Student: How does a binder grip helices where small and greasy side chains lie among charged ones that prefer water? The target is a four helix bundle protein from a Deltaproteobacteria bacterium.

Target sequence: MPGPNHLQAPSSRLVALRLAQDAAVRLLRALPRSVRGCGDLGDQARRAAVAVALNLAEGHAARGGNRLQHWRVAHGSCQEVKCALSLLEAVGALPEDAAQELLEAFDRVGRVTWGLLRRPGR

Starting nanobody: QVQLQESGGGLVQAGGSLRLSCAASGTIFSINFMGWYRQAPGKEREFVATILTNGSTFYADSVKGRFTISRDNAKNTVYLQMNSLKPEDTAVYYCAVIKFGGRNIRYWGQGTQVTVSS

Modelled complex:
Amino acid sequence: MPGPNHLQAPSSRLVALRLAQDAAVRLLRALPRSVRGCGDLGDQARRAAVAVALNLAEGHAARGGNRLQHWRVAHGSCQEVKCALSLLEAVGALPEDAAQELLEAFDRVGRVTWGLLRRPGR
Amino acid sequence: QVQLQESGGGLVQAGGSLRLSCAASGTIFSINFMGWYRQAPGKEREFVATILTNGSTFYADSVKGRFTISRDNAKNTVYLQMNSLKPEDTAVYYCAVIKFGGRNIRYWGQGTQVTVSS
Repeated sequence: MPGPNHLQAPSSRLVALRLAQDAAVRLLRALPRSVRGCGDLGDQARRAAVAVALNLAEGHAARGGNRLQHWRVAHGSCQEVKCALSLLEAVGALPEDAAQELLEAFDRVGRVTWGLLRRPGR
Repeated sequence: QVQLQESGGGLVQAGGSLRLSCAASGTIFSINFMGWYRQAPGKEREFVATILTNGSTFYADSVKGRFTISRDNAKNTVYLQMNSLKPEDTAVYYCAVIKFGGRNIRYWGQGTQVTVSS
């Protein structure tokens, strides 16, 4: 058996990464192919959602200042996703219930990521 | 409660420029999104531009390249520089602030008229 760390409950870092991966996949499947009147909006949302997950993964593997920088980028990308989802809903490109579900998912990722930034650990 | 005060509207000839300002005051919080919407007579209110605290921006296709949104963090103020104005930009422009939580809460200013003459 590997050491006792394999038997521990998931850390906040692992929870954030799992939530971000799930939220990103859900967003990628839900977004329309194109958005009339705001042609770059879907692409901005997709890139930001992927950036959240990638930066949480990089921060998970990193330590010290590099970890914090990746987590700061992930947190900012969460805010970008939430803005894009609000706009997609407002222009009628995404139904209100779908937008709200995704907004809540990324809000949750953002809150956990903020917690990591306030108490980064090793 | 957030209060929004817009300024800078007016009458301008096509091809001209205007700069709109919107100052947010009241209950202080980290404002996630500040932006602009507009409503022309007989039309629905439409999105124009939004800026986030991290400097990320979003624009409607109709204004991209002509309008620039910016903000002053110290003053909780957002600006909309409008260049190469066209008659179809004629509208009441509304400042908006969006706070996310369990529900989207959107705060609106009273609006400022922009009129672009041929």

Tutor: Every structure and binding effect here comes from computation, not measurement. Numbering is sequential along each chain, with no antibody scheme. Each round alters the best binder so far, the parent sequence, and is judged against it.

Student: Binder F33, in CDR1, touches target K82 and C83, while L52, in CDR2, touches target Q79, E80 and C83. Is F33V+L52N positive, negative or null for affinity?

Tutor: Strongly negative, by prediction. No reliable bound arrangement emerges. Both swaps may strip nonpolar cover from target C83, but their effects can't be separated.

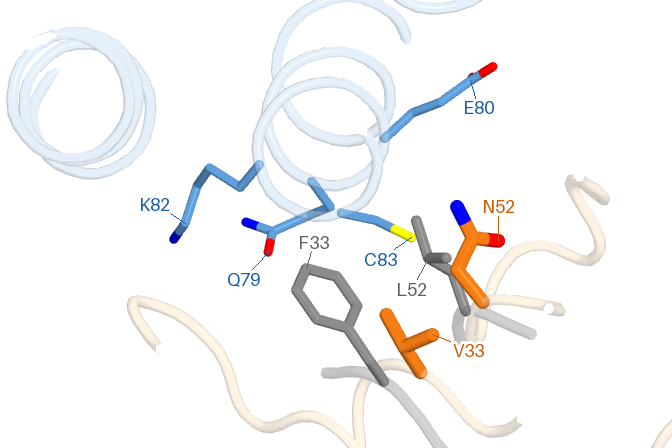
F33V+L52N beside target Q79, E80, K82 and C83, with old side chains gray, new ones orange and target residues blue. The close-ups each come from a single predicted structure, whose polar contacts are dashed; a bond that most other predictions lack is treated as absent in the text.

Student: Binder F100, in CDR3, rests on target K82, S86 and L103. Does changing it along with F33, in F33R+F100S, help or harm?

Tutor: It harms predicted binding badly. The binder finds no convincing placement, perhaps because polar side chains can't replace two rings around target K82.

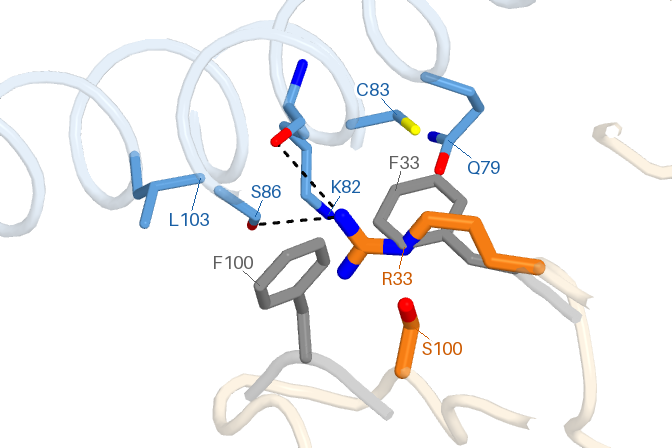
F33R+F100S near target K82, C83, S86 and L103.

Student: Binder S56, in CDR2, hydrogen-bonds to target E80. What does S56K+F100Y do to the complex?

Tutor: It strengthens the modelled complex and becomes the parent sequence. K56 lies against target E80, and Y100 against target K82. Lysine may suit its acidic neighbour while tyrosine preserves the ring, though neither earns the credit alone.

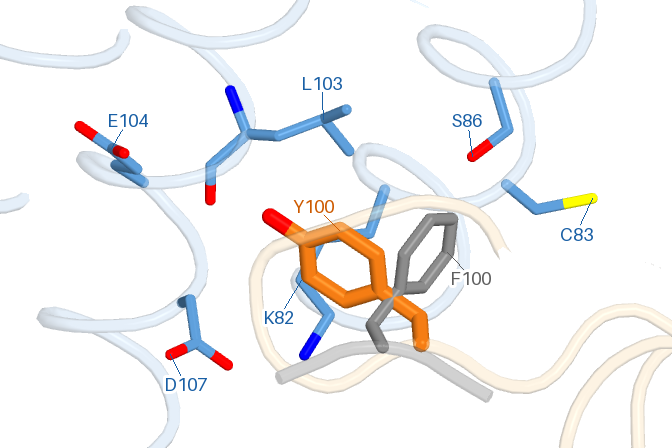
F100Y near target K82, S86, L103 and D107.

Student: What's the outcome of L52W, enlarging the leucine over target Q79, E80 and C83?

Tutor: A large reduction in expected binding, with no dependable pose. The indole probably needs more room than this spot offers.

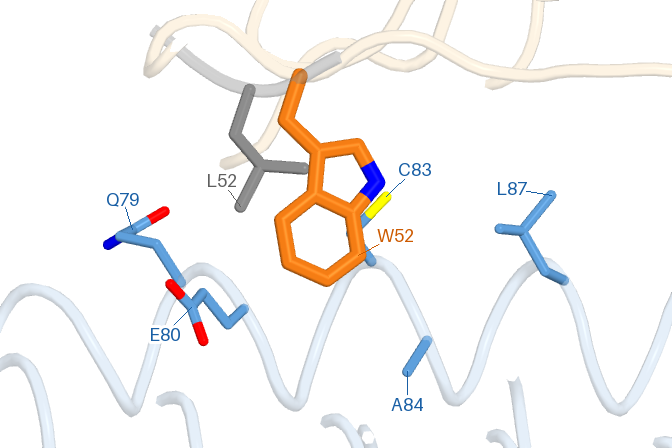
L52W near target Q79, E80 and C83.

Student: Binder F29, in CDR1, makes no lasting target contact. Would F29I improve our hit?

Tutor: No, it's a predicted setback. Isoleucine makes none either, so contacts don't explain the loss.

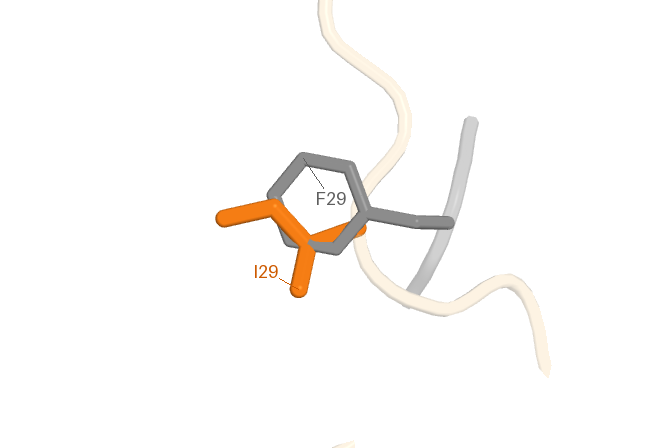
F29I, with no target residue close enough to draw.

Student: Binder R106, in CDR3, only grazes target S86 and A90. How does R106W rate?

Tutor: Strongly positive for computed affinity, so it joins the parent sequence. W106 settles onto target A90, whose methyl group plausibly suits a broad ring better than a charge.

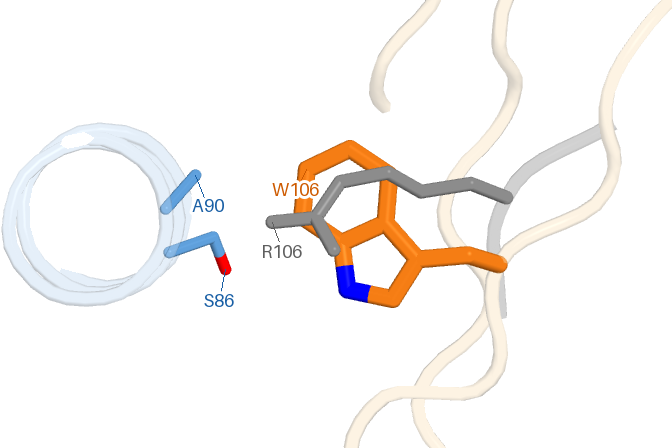
R106W beside target S86 and A90.

Student: Binder I31, in CDR1, has no consistent target partner. Does I31L help or harm?

Tutor: Neither, really, in the prediction, so the parent sequence stays. L31 also lacks a partner, and binder I98 picks up target S86 without evident benefit.

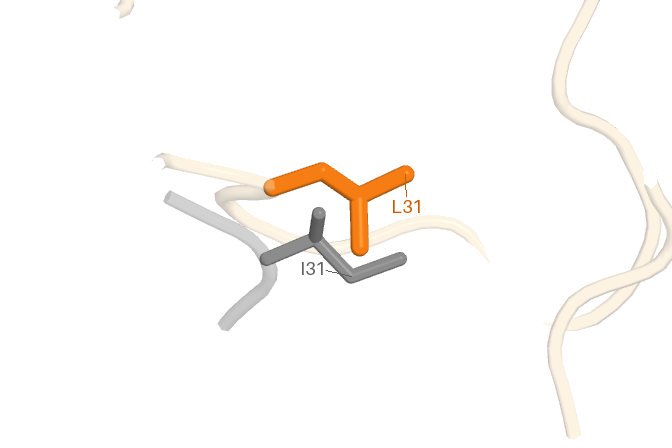
I31L, with no target residue within drawing range.

Student: Binder F58, in CDR2, spans target L41, Q44, E80, C83, A84 and L87. What does F58I do to the complex?

Tutor: It's expected to weaken it. I58 reaches only target L41 and L87, while binder T50 loses target C83 and binder L52 loses target Q79. Isoleucine seems too small for this patch.

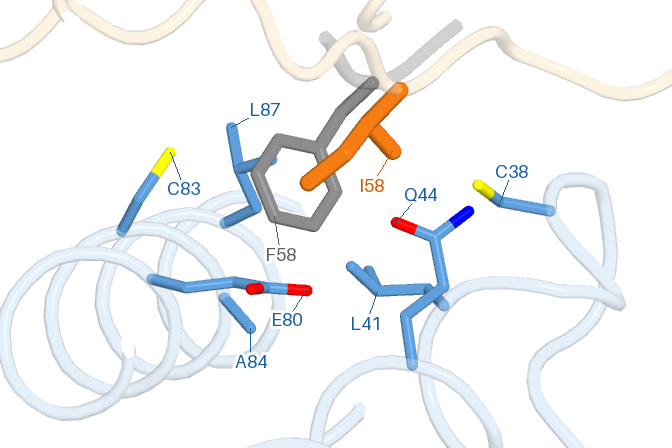
F58I among target L41, Q44, E80, C83, A84 and L87.

Student: And the outcome of F58W, on that same patch?

Tutor: A large reduction in predicted binding. W58 hydrogen-bonds to target Q44 and touches target E80, C83 and A84, but leaves both leucines. Binder T50 and L52 suffer the same losses as before. Phenylalanine's shape apparently matters more than extra area or a hydrogen bond.

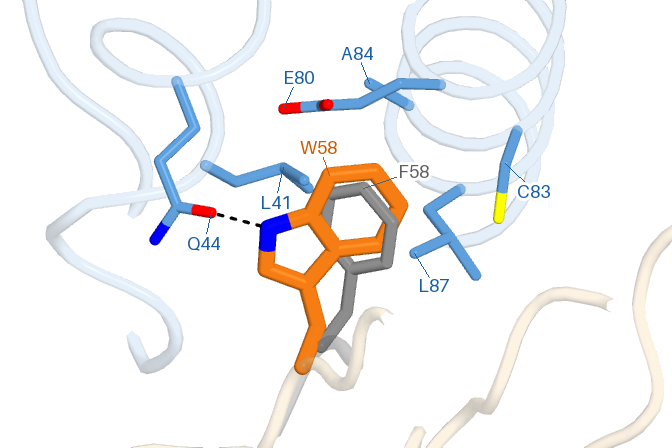
F58W among target L41, Q44, E80, C83, A84 and L87.

Student: Would F33I+F58I improve our hit, replacing that ring and the one over target K82 and C83?

Tutor: No, it's a major computed setback. I33 keeps only target C83, I58 keeps target L41 and Q44, and the losses at binder T50 and L52 recur. Branched chains probably cover this surface less fully than flat rings.

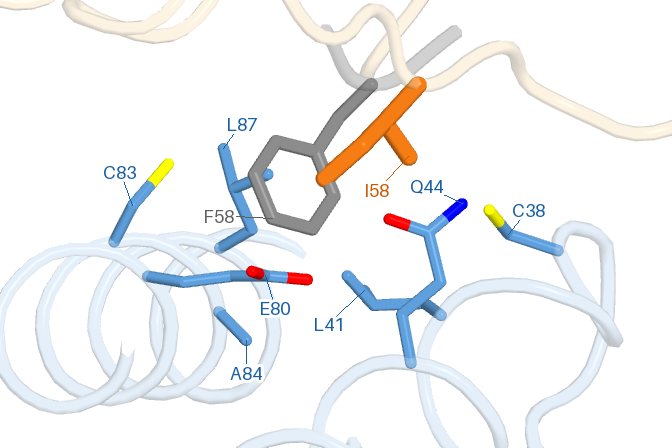
F58I, from F33I+F58I, near target L41, Q44, C83 and L87.

Student: In the current parent sequence, Y100 meets target K82, L103 and D107. Rate Y100K for affinity.

Tutor: Strongly negative, as modelled. K100 holds no stable contact, although binder N104 gains target S86 and a hydrogen bond to target E89. Losing the ring likely costs packing, and target K82 may repel lysine.

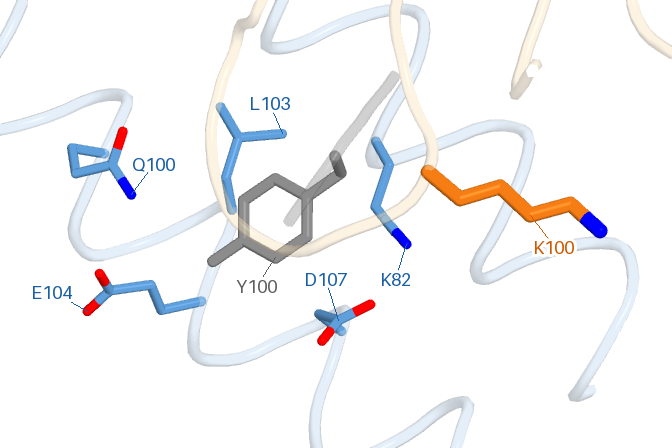
Y100K near target K82, L103 and D107.

Student: Tell me plainly whether L52A helps or harms, trimming the side chain on target Q79, E80 and C83.

Tutor: It helps predicted binding and enters the parent sequence. A52 retains only target C83, and binder K56 loses a salt bridge to target E80. However, binder N54 now nestles against target G76, hydrogen-bonding to its backbone and to target E80. A smaller residue may let CDR2 sit closer, which also fits the tryptophan result.

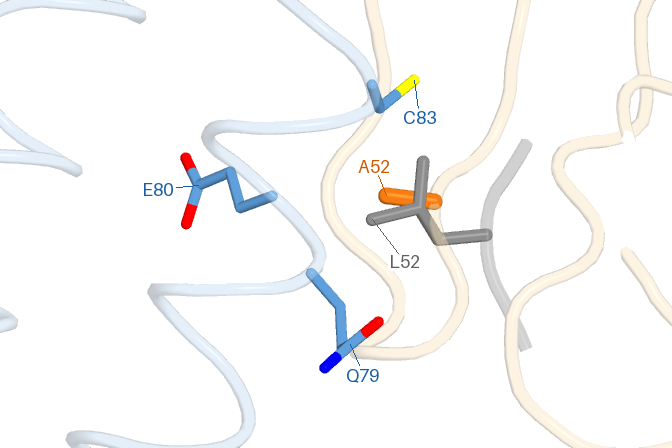
L52A beside target Q79, E80 and C83.

Student: What does N54W do, replacing that asparagine at target G76 and E80?

Tutor: It greatly weakens the modelled complex, leaving its geometry uncertain. Tryptophan probably can't fit so near the helix or reproduce the amide's hydrogen bonds.

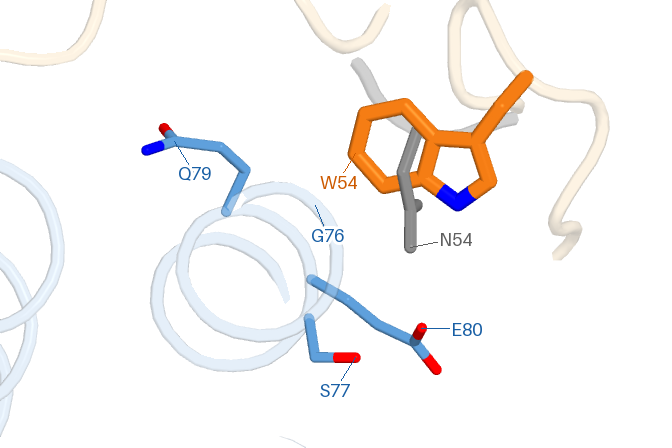
N54W near target G76, S77, Q79 and E80.

Student: Binder K56 still touches target E80, and F58 covers target L41, Q44, C83, A84 and L87. What's the outcome of K56R+F58Y?

Tutor: A steep reduction in computed binding, without a trustworthy pose. The added hydroxyl may suit that mostly nonpolar patch poorly, but arginine could also be responsible.

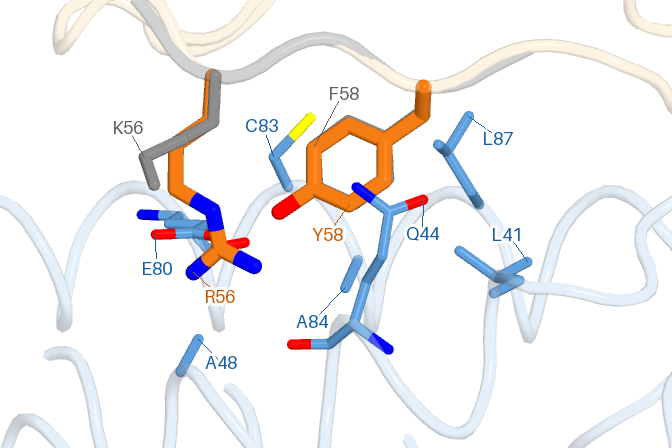
K56R+F58Y laid onto the earlier design's pose, near target L41, Q44, E80 and L87.

Student: Binder N104, in CDR3, hydrogen-bonds to target S86. Would N104R be an improvement?

Tutor: No, a large predicted setback. R104 touches target S86 and L103 and forms a salt bridge with target E89, but the original hydrogen bond disappears. The ion pair may not repay the cost of desolvating and restraining arginine.

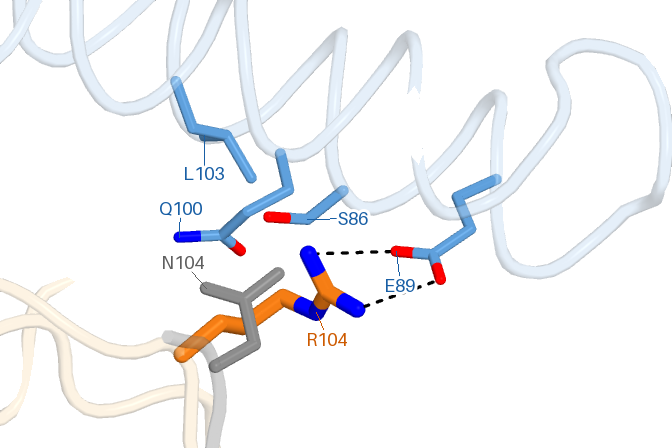
N104R near target S86, E89, Q100 and L103.

Student: Binder T57, in CDR2, hydrogen-bonds through its backbone to target Q44. Is T57S positive, negative or null?

Tutor: Strongly negative for expected affinity, with no clear binding mode. Serine offers the same backbone, so that contact doesn't explain it. Threonine's branching might steady the local conformation.

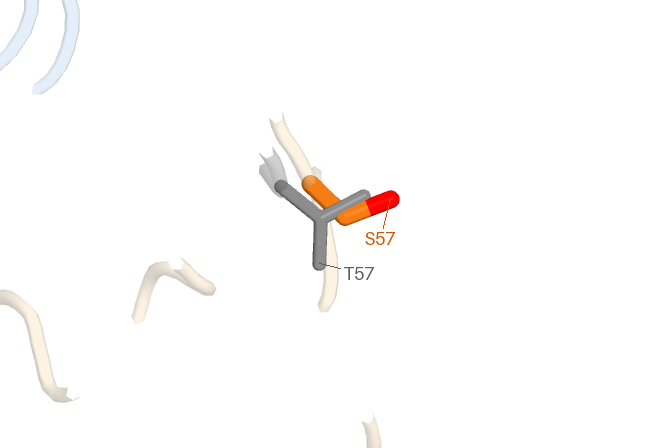
T57S, with no target residue near enough to show.

Student: Which design comes out best overall?

Tutor: L52A+S56K+F100Y+R106W, which has a confidently modelled interface and is predicted to bind far better than the start.

Its sequence: QVQLQESGGGLVQAGGSLRLSCAASGTIFSINFMGWYRQAPGKEREFVATIATNGKTFYADSVKGRFTISRDNAKNTVYLQMNSLKPEDTAVYYCAVIKYGGRNIWYWGQGTQVTVSS

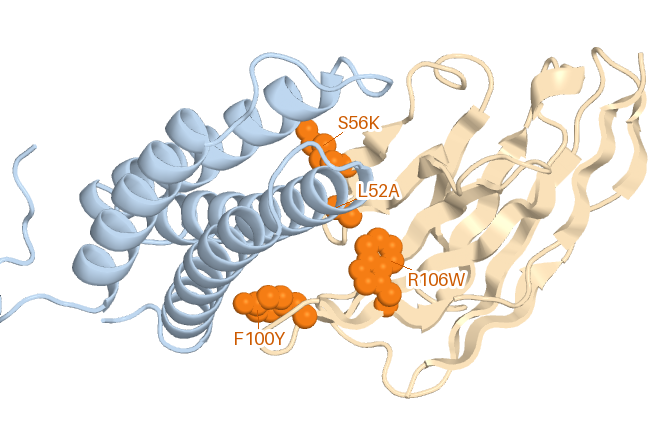
The whole final complex, with the target pale blue, the binder pale orange and side chains that differ from the start as orange spheres.

Student: So what does this target want from a binder?

Tutor: The predictions favor well-fitted rings: phenylalanine at binder 58 across target L41, A84 and L87, an aromatic at 100 against target K82, and tryptophan at 106 on target A90. Binder F33 looks worth keeping, although it never changes alone.

They also favor compact binder residues between those rings: alanine at 52, threonine at 57, and hydrogen-bonding asparagines at 54 and 104. In the framework, F47 touches target C38 and L87, D61 hydrogen-bonds to the target's G37 to G39 loop, and K64 pairs with target D40, but no round tests them.

They disfavor bulk at binder 52 or 54, resizing 58, lysine at 100, and trading the hydrogen bond at 104 for arginine's salt bridge.